The target was a bacterial putative pterin-4-alpha-carbinolamine dehydratase.

Target sequence: MEVYQKNEILEKLNSLEGWNYSGETITKTYEAASFHRGIGFVAQIGILADKADHHPDLTIQYNKITVSLATHSANGITEKDFSLAEQIEKAFAQ

Starting antibody Fv, with heavy (HC) and light (LC) chains each numbered sequentially: VH: EVQLVESGGGLVQPGGSLRLSCAASGFTLSKYAMSWVRQAPGKGPEWVANIQMKSGTKHYVDSVKGRFTISRDNAKNSLYLQMNSLRAEDTAVYYCARHLNPSYTIEYWGQGTLVTVSS VL: DIQMTQSPSSLSASVGDRVTVTCRASEFSENFNNWYQQKPGKAPKVLIYADDLLASGVPSRFSGSGSGTDFTLTISSLQPEDFATYYCQQEYDYKFTFGQGTKLEIK

Modelled complex:
């Protein structure tokens, strides 16, 4: 499993509007239209994460959902992180 | 090869209007966040406006809000800046710029088009 | 809004010298700092992005460093083609801010 270098991470994040890199994780905060819509979005993320066998850190602050991804077993950022991030993006856009 | 070619600059009176164009080649414009950046004579660059790649969300420097509109035409692979109610302080070379996010680096700059606003 | 202050405003140096330019942000952010070179009559070009990454085609004598509010561009051995103006830049809330520039003159 390939761990990406900083420049590779930034290049891949260029296609993921609003995602940032902290040096350890890739992260985005989504703002849902309401609390219950945010909870529904979190439930969708849960389904996607279980299907991918890859799970983000999630923080829920009212209607703001922060998603952080890294591959802890690889001690870095891998394609699993970007693949799940893309699926989460699609889920929010619906 | 990435190229950005600006056009549409010229001399215009205060209160007038001008539309700048930027023809992009070597990449699909809608896959990148894009900006207009201007540089007044003898001054450093000043960011003017951007448009986000996916959402199409637009941002402007306060001094141009309500007067300038950034837009793009994906079929023509082109970026535009509509400038209305022009003022002398808008006099500058205007650059089309392609971002590399999330660092918000301006990876590629055009060669610029000169806008002069004077009586 | 964040202001970016460069130091020095201008500088004269000889070929072969080590040159250092600094950029200070008016407040802390976790956003990246970028460096650009501009020669007279030309558009700026990126040298360093994301604090310390060297842009494609940029000579290795250029380097970037810094964190927090203080950032540095270093030219390890000045060459005649390095005669230019240098700008730092950051983004805050989707808005970009550039430093006022450092003009490097070759003695």
């Amino acid at each position: 499993m390939e761990v990406y270098q900083k420049n590779e991470i930034l290049e891949k994040l260029n296609s993921l509007e609003g995602w940032n890199y902290s040096g350890e994780t890739i992260t985005k905060t989504y703002e849902a239209a309401s609390f219950h819509r945010g909870i529904g979005f979190v439930a969708q993320i849960g389904i996607l994460a279980d299907k991918a066998d890859h799970h983000p850190d999630l923080t829920i602050q009212y209607n703001k959902i922060t998603v952080s991804l890294a591959t802890h077993s690889a001690n870095g950022i891998t394609e699993k992180d970007f693949s799940l991030a893309e699926q989460i993006e699609k889920a929010f856009a619906q | 090869e990435v190229q950005l070619v600006e056009s549409g600059g010229g001399l215009v009176q205060p209160g007038g209007s001008l539309r700048l164009s930027c023809a992009a080649s070597g990449f699909t414009l809608s896959k990148y966040a894009m900006s207009w950046v201007r540089q007044a004579p003898g001054k450093g660059p000043e960011w003017v406006a951007n448009i986000q790649m996916k959402s199409g969300t637009k941002h402007y420097v306060d001094s141009v809000k309500g007067r300038f509109t950034i837009s793009r035409d994906n079929a023509k692979n082109s970026l535009y800046l509509q400038m209305n109610s022009l003022r002398a302080e808008d006099t500058a070379v205007y650059y089309c710029a392609r971002h590399l996010n999330p660092s918000y680096t301006i990876e590629y700059w055009g060669q610029g088009t000169l806008v002069t606003v004077s009586s | 809004d964040i202001q970016m202050t460069q130091s020095p405003s201008s500088l004269s140096a000889s070929v072969g010298d080590r040159v250092t330019v600094t950029c200070r942000a008016s407040e802390f952010s976790e956003n990246f700092n970028n460096w650009y070179q501009q020669k007279p009559g030309k558009a700026p070009k990126v040298l360093i992005y994301a604090d310390d990454l060297l842009a494609s085609g940029v000579p290795s004598r250029f380097s970037g460093s810094g964190s927090g509010t203080d950032f540095t561009l270093t030219i390890s051995s000045l060459q005649p083609e390095d005669f230019a103006t240098y700008y730092c830049q950051q983004e805050y809330d989707y808005k970009f801010t550039f430093g006022q520039g450092t003009k490097l003159e070759i003695k």

All structures and effects on binding were computed, not measured, and are best read as informed estimates.

The first variant, LC p.Ala50Trp, replaced a small CDR-L2 residue whose backbone hydrogen-bonded to target Lys6. After this mutation, the binder was predicted to bind far more loosely. No reliable complex was modelled, suggesting that the bulky indole did not fit beside the target helix.

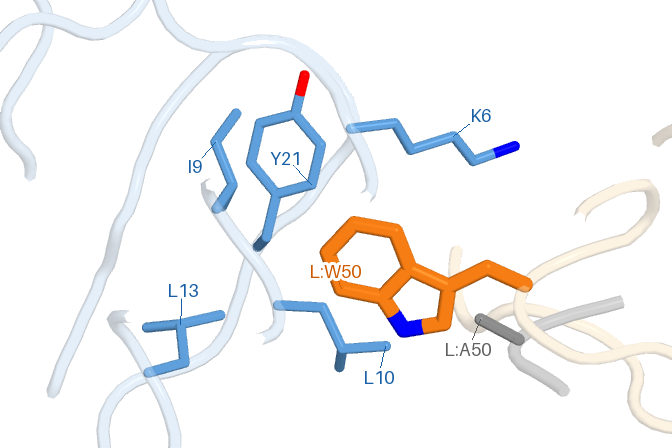
LC p.Ala50Trp near target Lys6, Leu10 and Tyr21, with the old side chain gray, the new one orange and target residues blue. Here and below, any dashes link polar atoms that lie close in one sampled model; the text follows the consensus of the predictions, so the two can differ.

HC p.Lys31Ser + p.Met53Asn + p.His99Val + p.Pro102Ala altered all three HC loops. Lys31 and His99 had grazed target Asn14, Met53 had lain against target Asn14, Ser15 and Glu17, and Pro102 against target Leu10, Leu13 and Asn20. The predicted consequence was preserved binding, and the parent sequence was kept. HC Asn53 hydrogen-bonded to the backbone of target Asn14, while HC Ala102 retained both leucine contacts. Around target Asn14, HC Asn101 gained a contact and HC Leu100 lost one, and LC Phe32 reached target Lys6. Gains and losses may have cancelled.

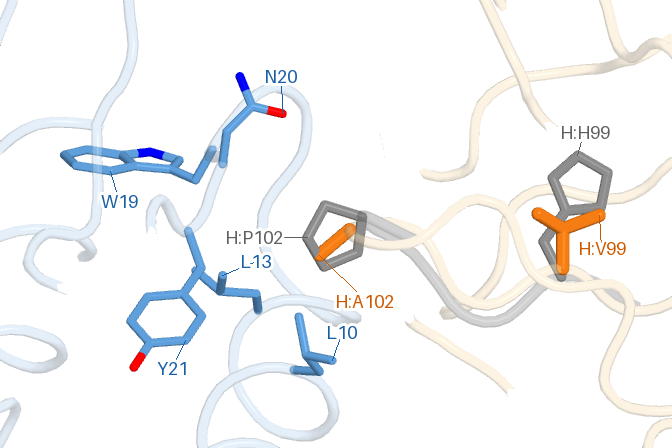
HC p.Pro102Ala and p.His99Val near target Leu10, Leu13 and Asn20.

HC p.Lys31Arg + LC p.Asp52Pro + LC p.Leu53Met changed a residue at the edge of target Asn14, the salt-bridge partner of target Lys6, and a leucine resting on target Lys6 and Asn7, respectively. The predicted interaction lost much of its strength against the parent sequence, and the binder could not be placed with confidence. Proline cannot form the salt bridge and restricts the backbone, making it a plausible but unisolated cause.

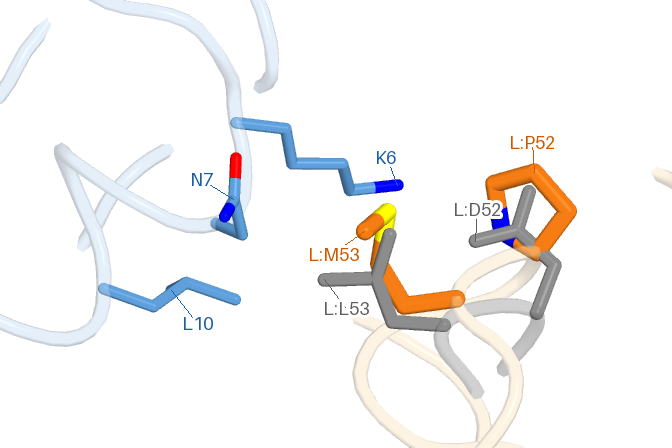
LC p.Leu53Met and p.Asp52Pro near target Lys6, Asn7 and Leu10.

LC p.Phe32Ser removed a CDR-L1 ring that covered target Leu10. The expected effect on affinity was detrimental. Serine made no lasting target contact, and target Asn14 lost its contact with HC Met53 while gaining one with HC Asn101. A short, polar side chain probably left the hydrophobic leucine poorly covered.

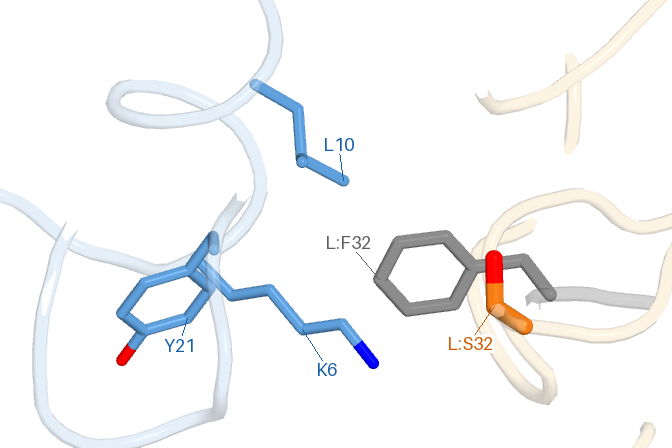
LC p.Phe32Ser near target Lys6, Leu10 and Tyr21.

HC p.Met53Asn + HC p.Pro102Ala + LC p.Asn33Leu again changed the residues facing target Asn14, Ser15 and Glu17 and target Leu10, Leu13 and Asn20, along with a non-contacting CDR-L1 residue. After these mutations, the binder was expected to bind much more loosely. HC Ala102 still met both leucines, but HC Asn53 only brushed target Asn14 and Glu17, and HC Leu100 lost target Asn14. The hydrogen bond previously made by Asn53 was absent, perhaps leaving the lost methionine packing uncompensated.

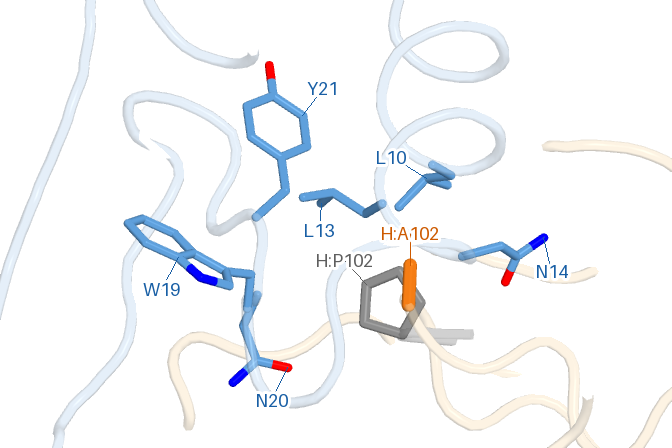
HC p.Pro102Ala near target Leu10, Leu13, Asn14 and Asn20.

HC p.Ser55Asn replaced a CDR-H2 serine that hydrogen-bonded to target Glu17 through both backbone and side chain. The predicted consequence was greatly weakened binding, with no dependable model of the complex. Asparagine can also donate hydrogen bonds, but its longer side chain probably could not reproduce the close geometry of the hydroxyl.

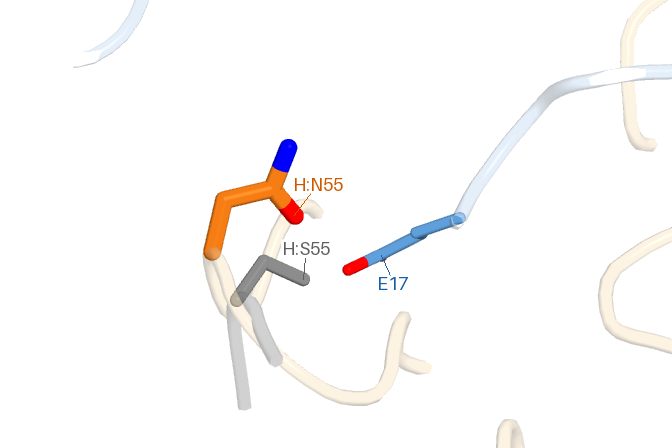
HC p.Ser55Asn beside target Glu17.

HC p.Thr57Lys changed a CDR-H2 residue with no persistent target contact. The predicted interaction gained strength, and this variant became the parent sequence. Lys57 also stayed clear of the target, so contacts did not explain the gain. Added positive charge on the loop holding target Glu17 was one possible reason.

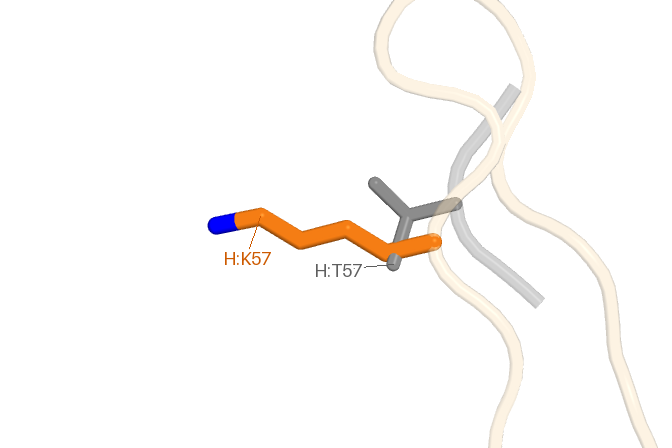
HC p.Thr57Lys, with no target residue close enough to be drawn.

HC p.Ser55Tyr put an aromatic residue in place of the serine hydrogen-bonded to target Glu17. The expected effect on affinity was strongly detrimental. Tyrosine lost both hydrogen bonds and only skimmed target Glu17 and Ala93. As with asparagine, its polar group probably sat too far from the backbone to hold the glutamate.

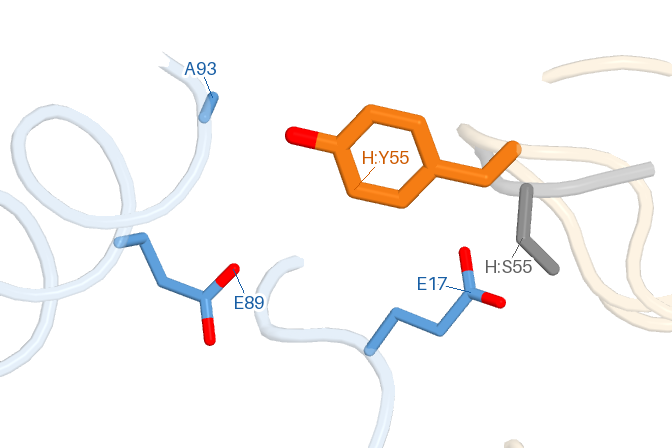
HC p.Ser55Tyr near target Glu17, Glu89 and Ala93.

HC p.Tyr32Phe + HC p.Met53Ile + HC p.Pro102Ala + LC p.Asp52His spanned the interface. In this parent sequence, Tyr32 had lightly touched target Asn14, Met53 had met target Ser15 and Glu17, Pro102 had covered target Leu10, Leu13 and Asn20, and Asp52 had paired with target Lys6. After these mutations, the binder was predicted to bind far more loosely, and its placement was uncertain. Loss of the salt bridge or introduction of a branched residue at HC position 53 could have contributed, but neither was tested alone.

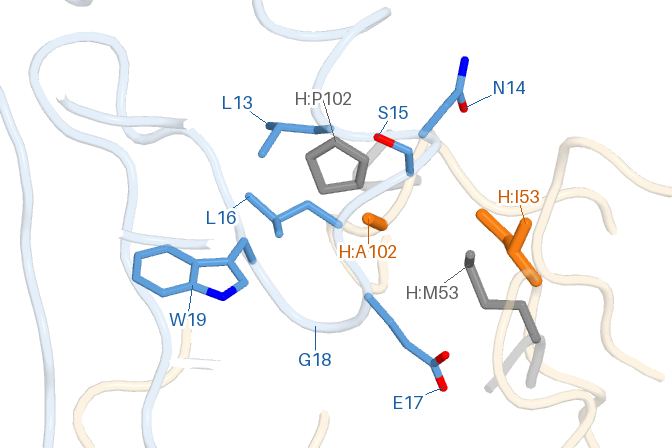
HC p.Pro102Ala and p.Met53Ile near target Leu13, Asn14, Ser15 and Glu17.

LC p.Asn33Leu was next tested by itself, at a position that made no stable contact with the target. The predicted consequence was preserved binding, and the mutation was not adopted at this step. Leucine likewise stayed off the target, so it was unlikely to have been the sole cause of the earlier loss with HC p.Met53Asn + p.Pro102Ala.

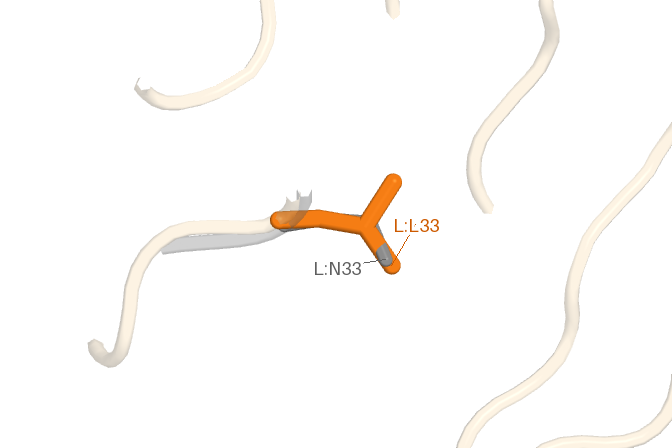
LC p.Asn33Leu, with no target residue near enough to be shown.

HC p.Tyr32His exchanged the CDR-H1 ring that lay at the margin of target Asn14. The predicted interaction kept about the strength of the parent sequence, which was retained. Histidine made no consistent contact, suggesting that the tyrosine had contributed little.

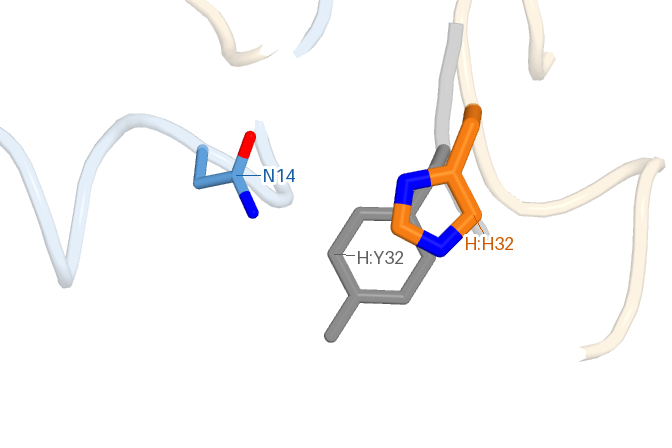
HC p.Tyr32His near target Asn14.

LC p.Phe32Asp placed a carboxylate where the phenyl ring had rested on target Leu10. The expected effect on affinity was strongly detrimental. Aspartate formed no stable contact, even with nearby target Lys6. Together with the serine result, this suggested a need for nonpolar bulk, with charge especially unwelcome beside the leucine.

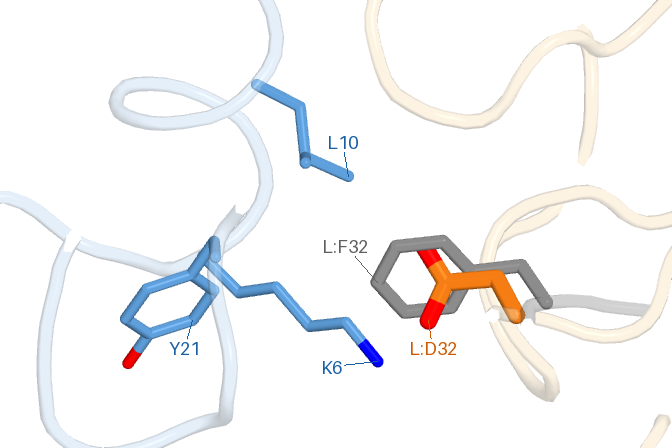
LC p.Phe32Asp near target Lys6, Leu10 and Tyr21.

HC p.Lys31Asp + HC p.Asn101Ile + LC p.Ser29Thr + LC p.Asn33Leu involved both chains. Lys31 had grazed target Asn14, the backbone of Asn101 had hydrogen-bonded to it, and neither LC residue had engaged the target. After these mutations, the binder was predicted to bind more tightly, and all four were carried forward. HC Ile101 kept the backbone hydrogen bond and added packing against target Asn14, while the other three made no lasting contact. That packing was a plausible source of the gain, although it was not isolated.

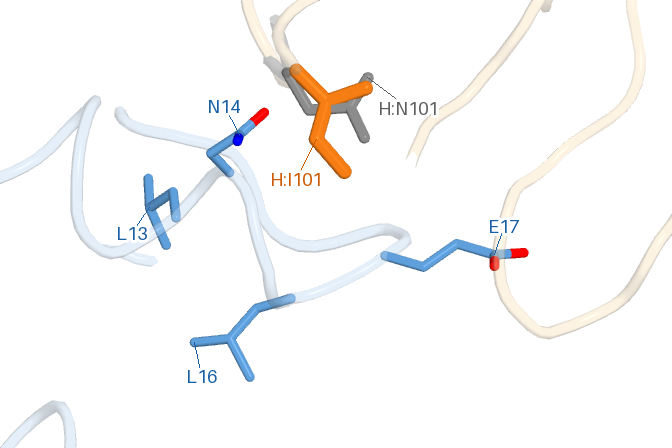
HC p.Asn101Ile near target Leu13, Asn14 and Glu17.

HC p.Gln52Met + p.His99Ile + p.Pro102Ala replaced two residues in marginal contact with target Glu17 and Asn14, respectively, and the proline against target Leu10, Leu13 and Asn20. The predicted consequence was strengthened binding, giving a new parent sequence. HC Met52 settled against target Glu17, HC Ile99 made no stable contact, and LC Phe32 extended to target Lys6. HC Ala102 kept both leucines and gained packing and a backbone hydrogen bond with target Asn14. Unlike proline, alanine has a backbone NH to donate, but it had also appeared in neutral and unfavorable combinations, so any benefit probably depended on context.

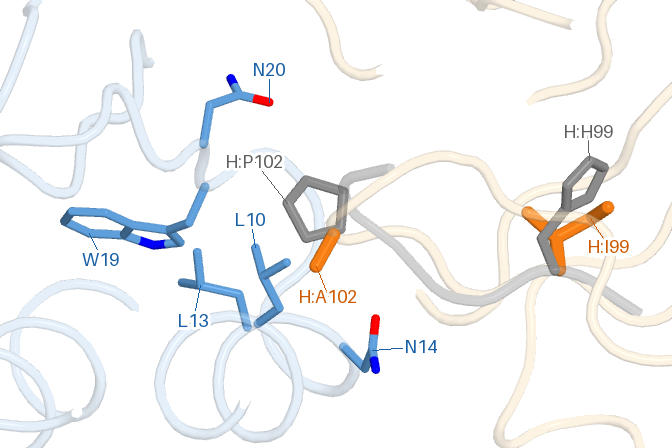
HC p.Pro102Ala and p.His99Ile near target Leu10, Leu13 and Asn14.

HC p.Ser55Tyr + HC p.Ala102Ser + LC p.Phe32Trp + LC p.Ala50Glu altered four contacting residues. Ser55 had held target Glu17, Ala102 target Leu10, Leu13 and Asn14, Phe32 target Lys6 and Leu10, and the Ala50 backbone target Lys6. The predicted interaction lost much of its strength against the parent sequence, and no credible complex emerged. HC p.Ser55Tyr had been strongly unfavorable alone and may have sufficed, leaving the other three unresolved.

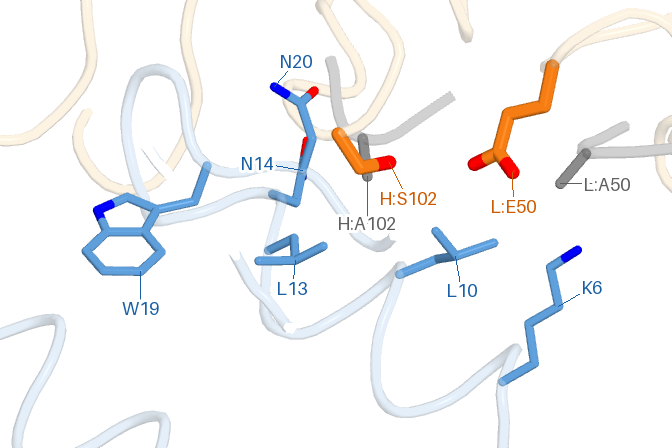
HC p.Ala102Ser and LC p.Ala50Glu near target Lys6, Leu10, Leu13 and Asn14.

LC p.Ala50Arg introduced a long, basic side chain at the residue whose backbone bonded to target Lys6. The expected effect on affinity was strongly detrimental. Arginine contacted target Lys6 and Leu10, bringing two positive charges together, and the binder shifted. LC Phe32 lost both of those residues, and LC Leu53 lost target Asn7. Crowding, also inferred for tryptophan, was probably compounded by repulsion.

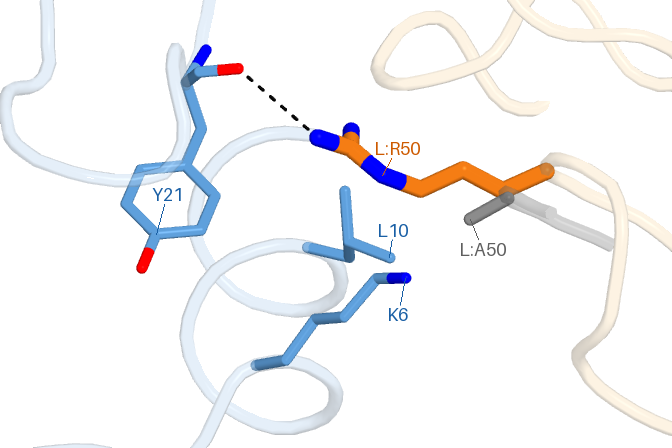
LC p.Ala50Arg near target Lys6, Leu10 and Tyr21.

The best design carried HC p.Lys31Asp + p.Gln52Met + p.Thr57Lys + p.His99Ile + p.Asn101Ile + p.Pro102Ala and LC p.Ser29Thr + p.Asn33Leu. It had a confidently modelled interface and was predicted to bind far better than the starting Fv.

Final sequence: VH: EVQLVESGGGLVQPGGSLRLSCAASGFTLSDYAMSWVRQAPGKGPEWVANIMMKSGKKHYVDSVKGRFTISRDNAKNSLYLQMNSLRAEDTAVYYCARILIASYTIEYWGQGTLVTVSS VL: DIQMTQSPSSLSASVGDRVTVTCRASEFTENFLNWYQQKPGKAPKVLIYADDLLASGVPSRFSGSGSGTDFTLTISSLQPEDFATYYCQQEYDYKFTFGQGTKLEIK

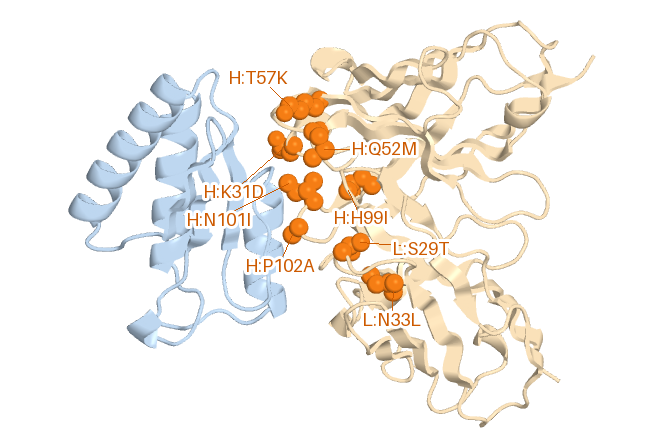
The final complex, with the target pale blue, the binder pale orange and side chains that differ from the start as orange spheres.

Overall, the predictions favored an interface running from the helix at target Lys6 to the loop at target Glu17. Around target Lys6 and Asn7, they favored a small residue at LC 50, with the LC Asp52 salt bridge and LC Leu53 packing retained, although the latter two were only changed in combinations. Target Leu10 and Leu13 were best covered by nonpolar side chains, an aromatic ring at LC 32 and a compact residue at HC 102. Target Asn14 took backbone hydrogen bonds and hydrophobic packing from HC Ile101 and Ala102, supported by HC Leu100. Target Glu17 was held by the HC Lys54 backbone and the short hydroxyl and backbone of HC Ser55, flanked by methionines at HC 52 and 53. Lysine was favored at HC 57 despite making no contact. The predictions disfavored bulk or positive charge at LC 50, small polar or acidic residues at LC 32, and larger side chains at HC 55.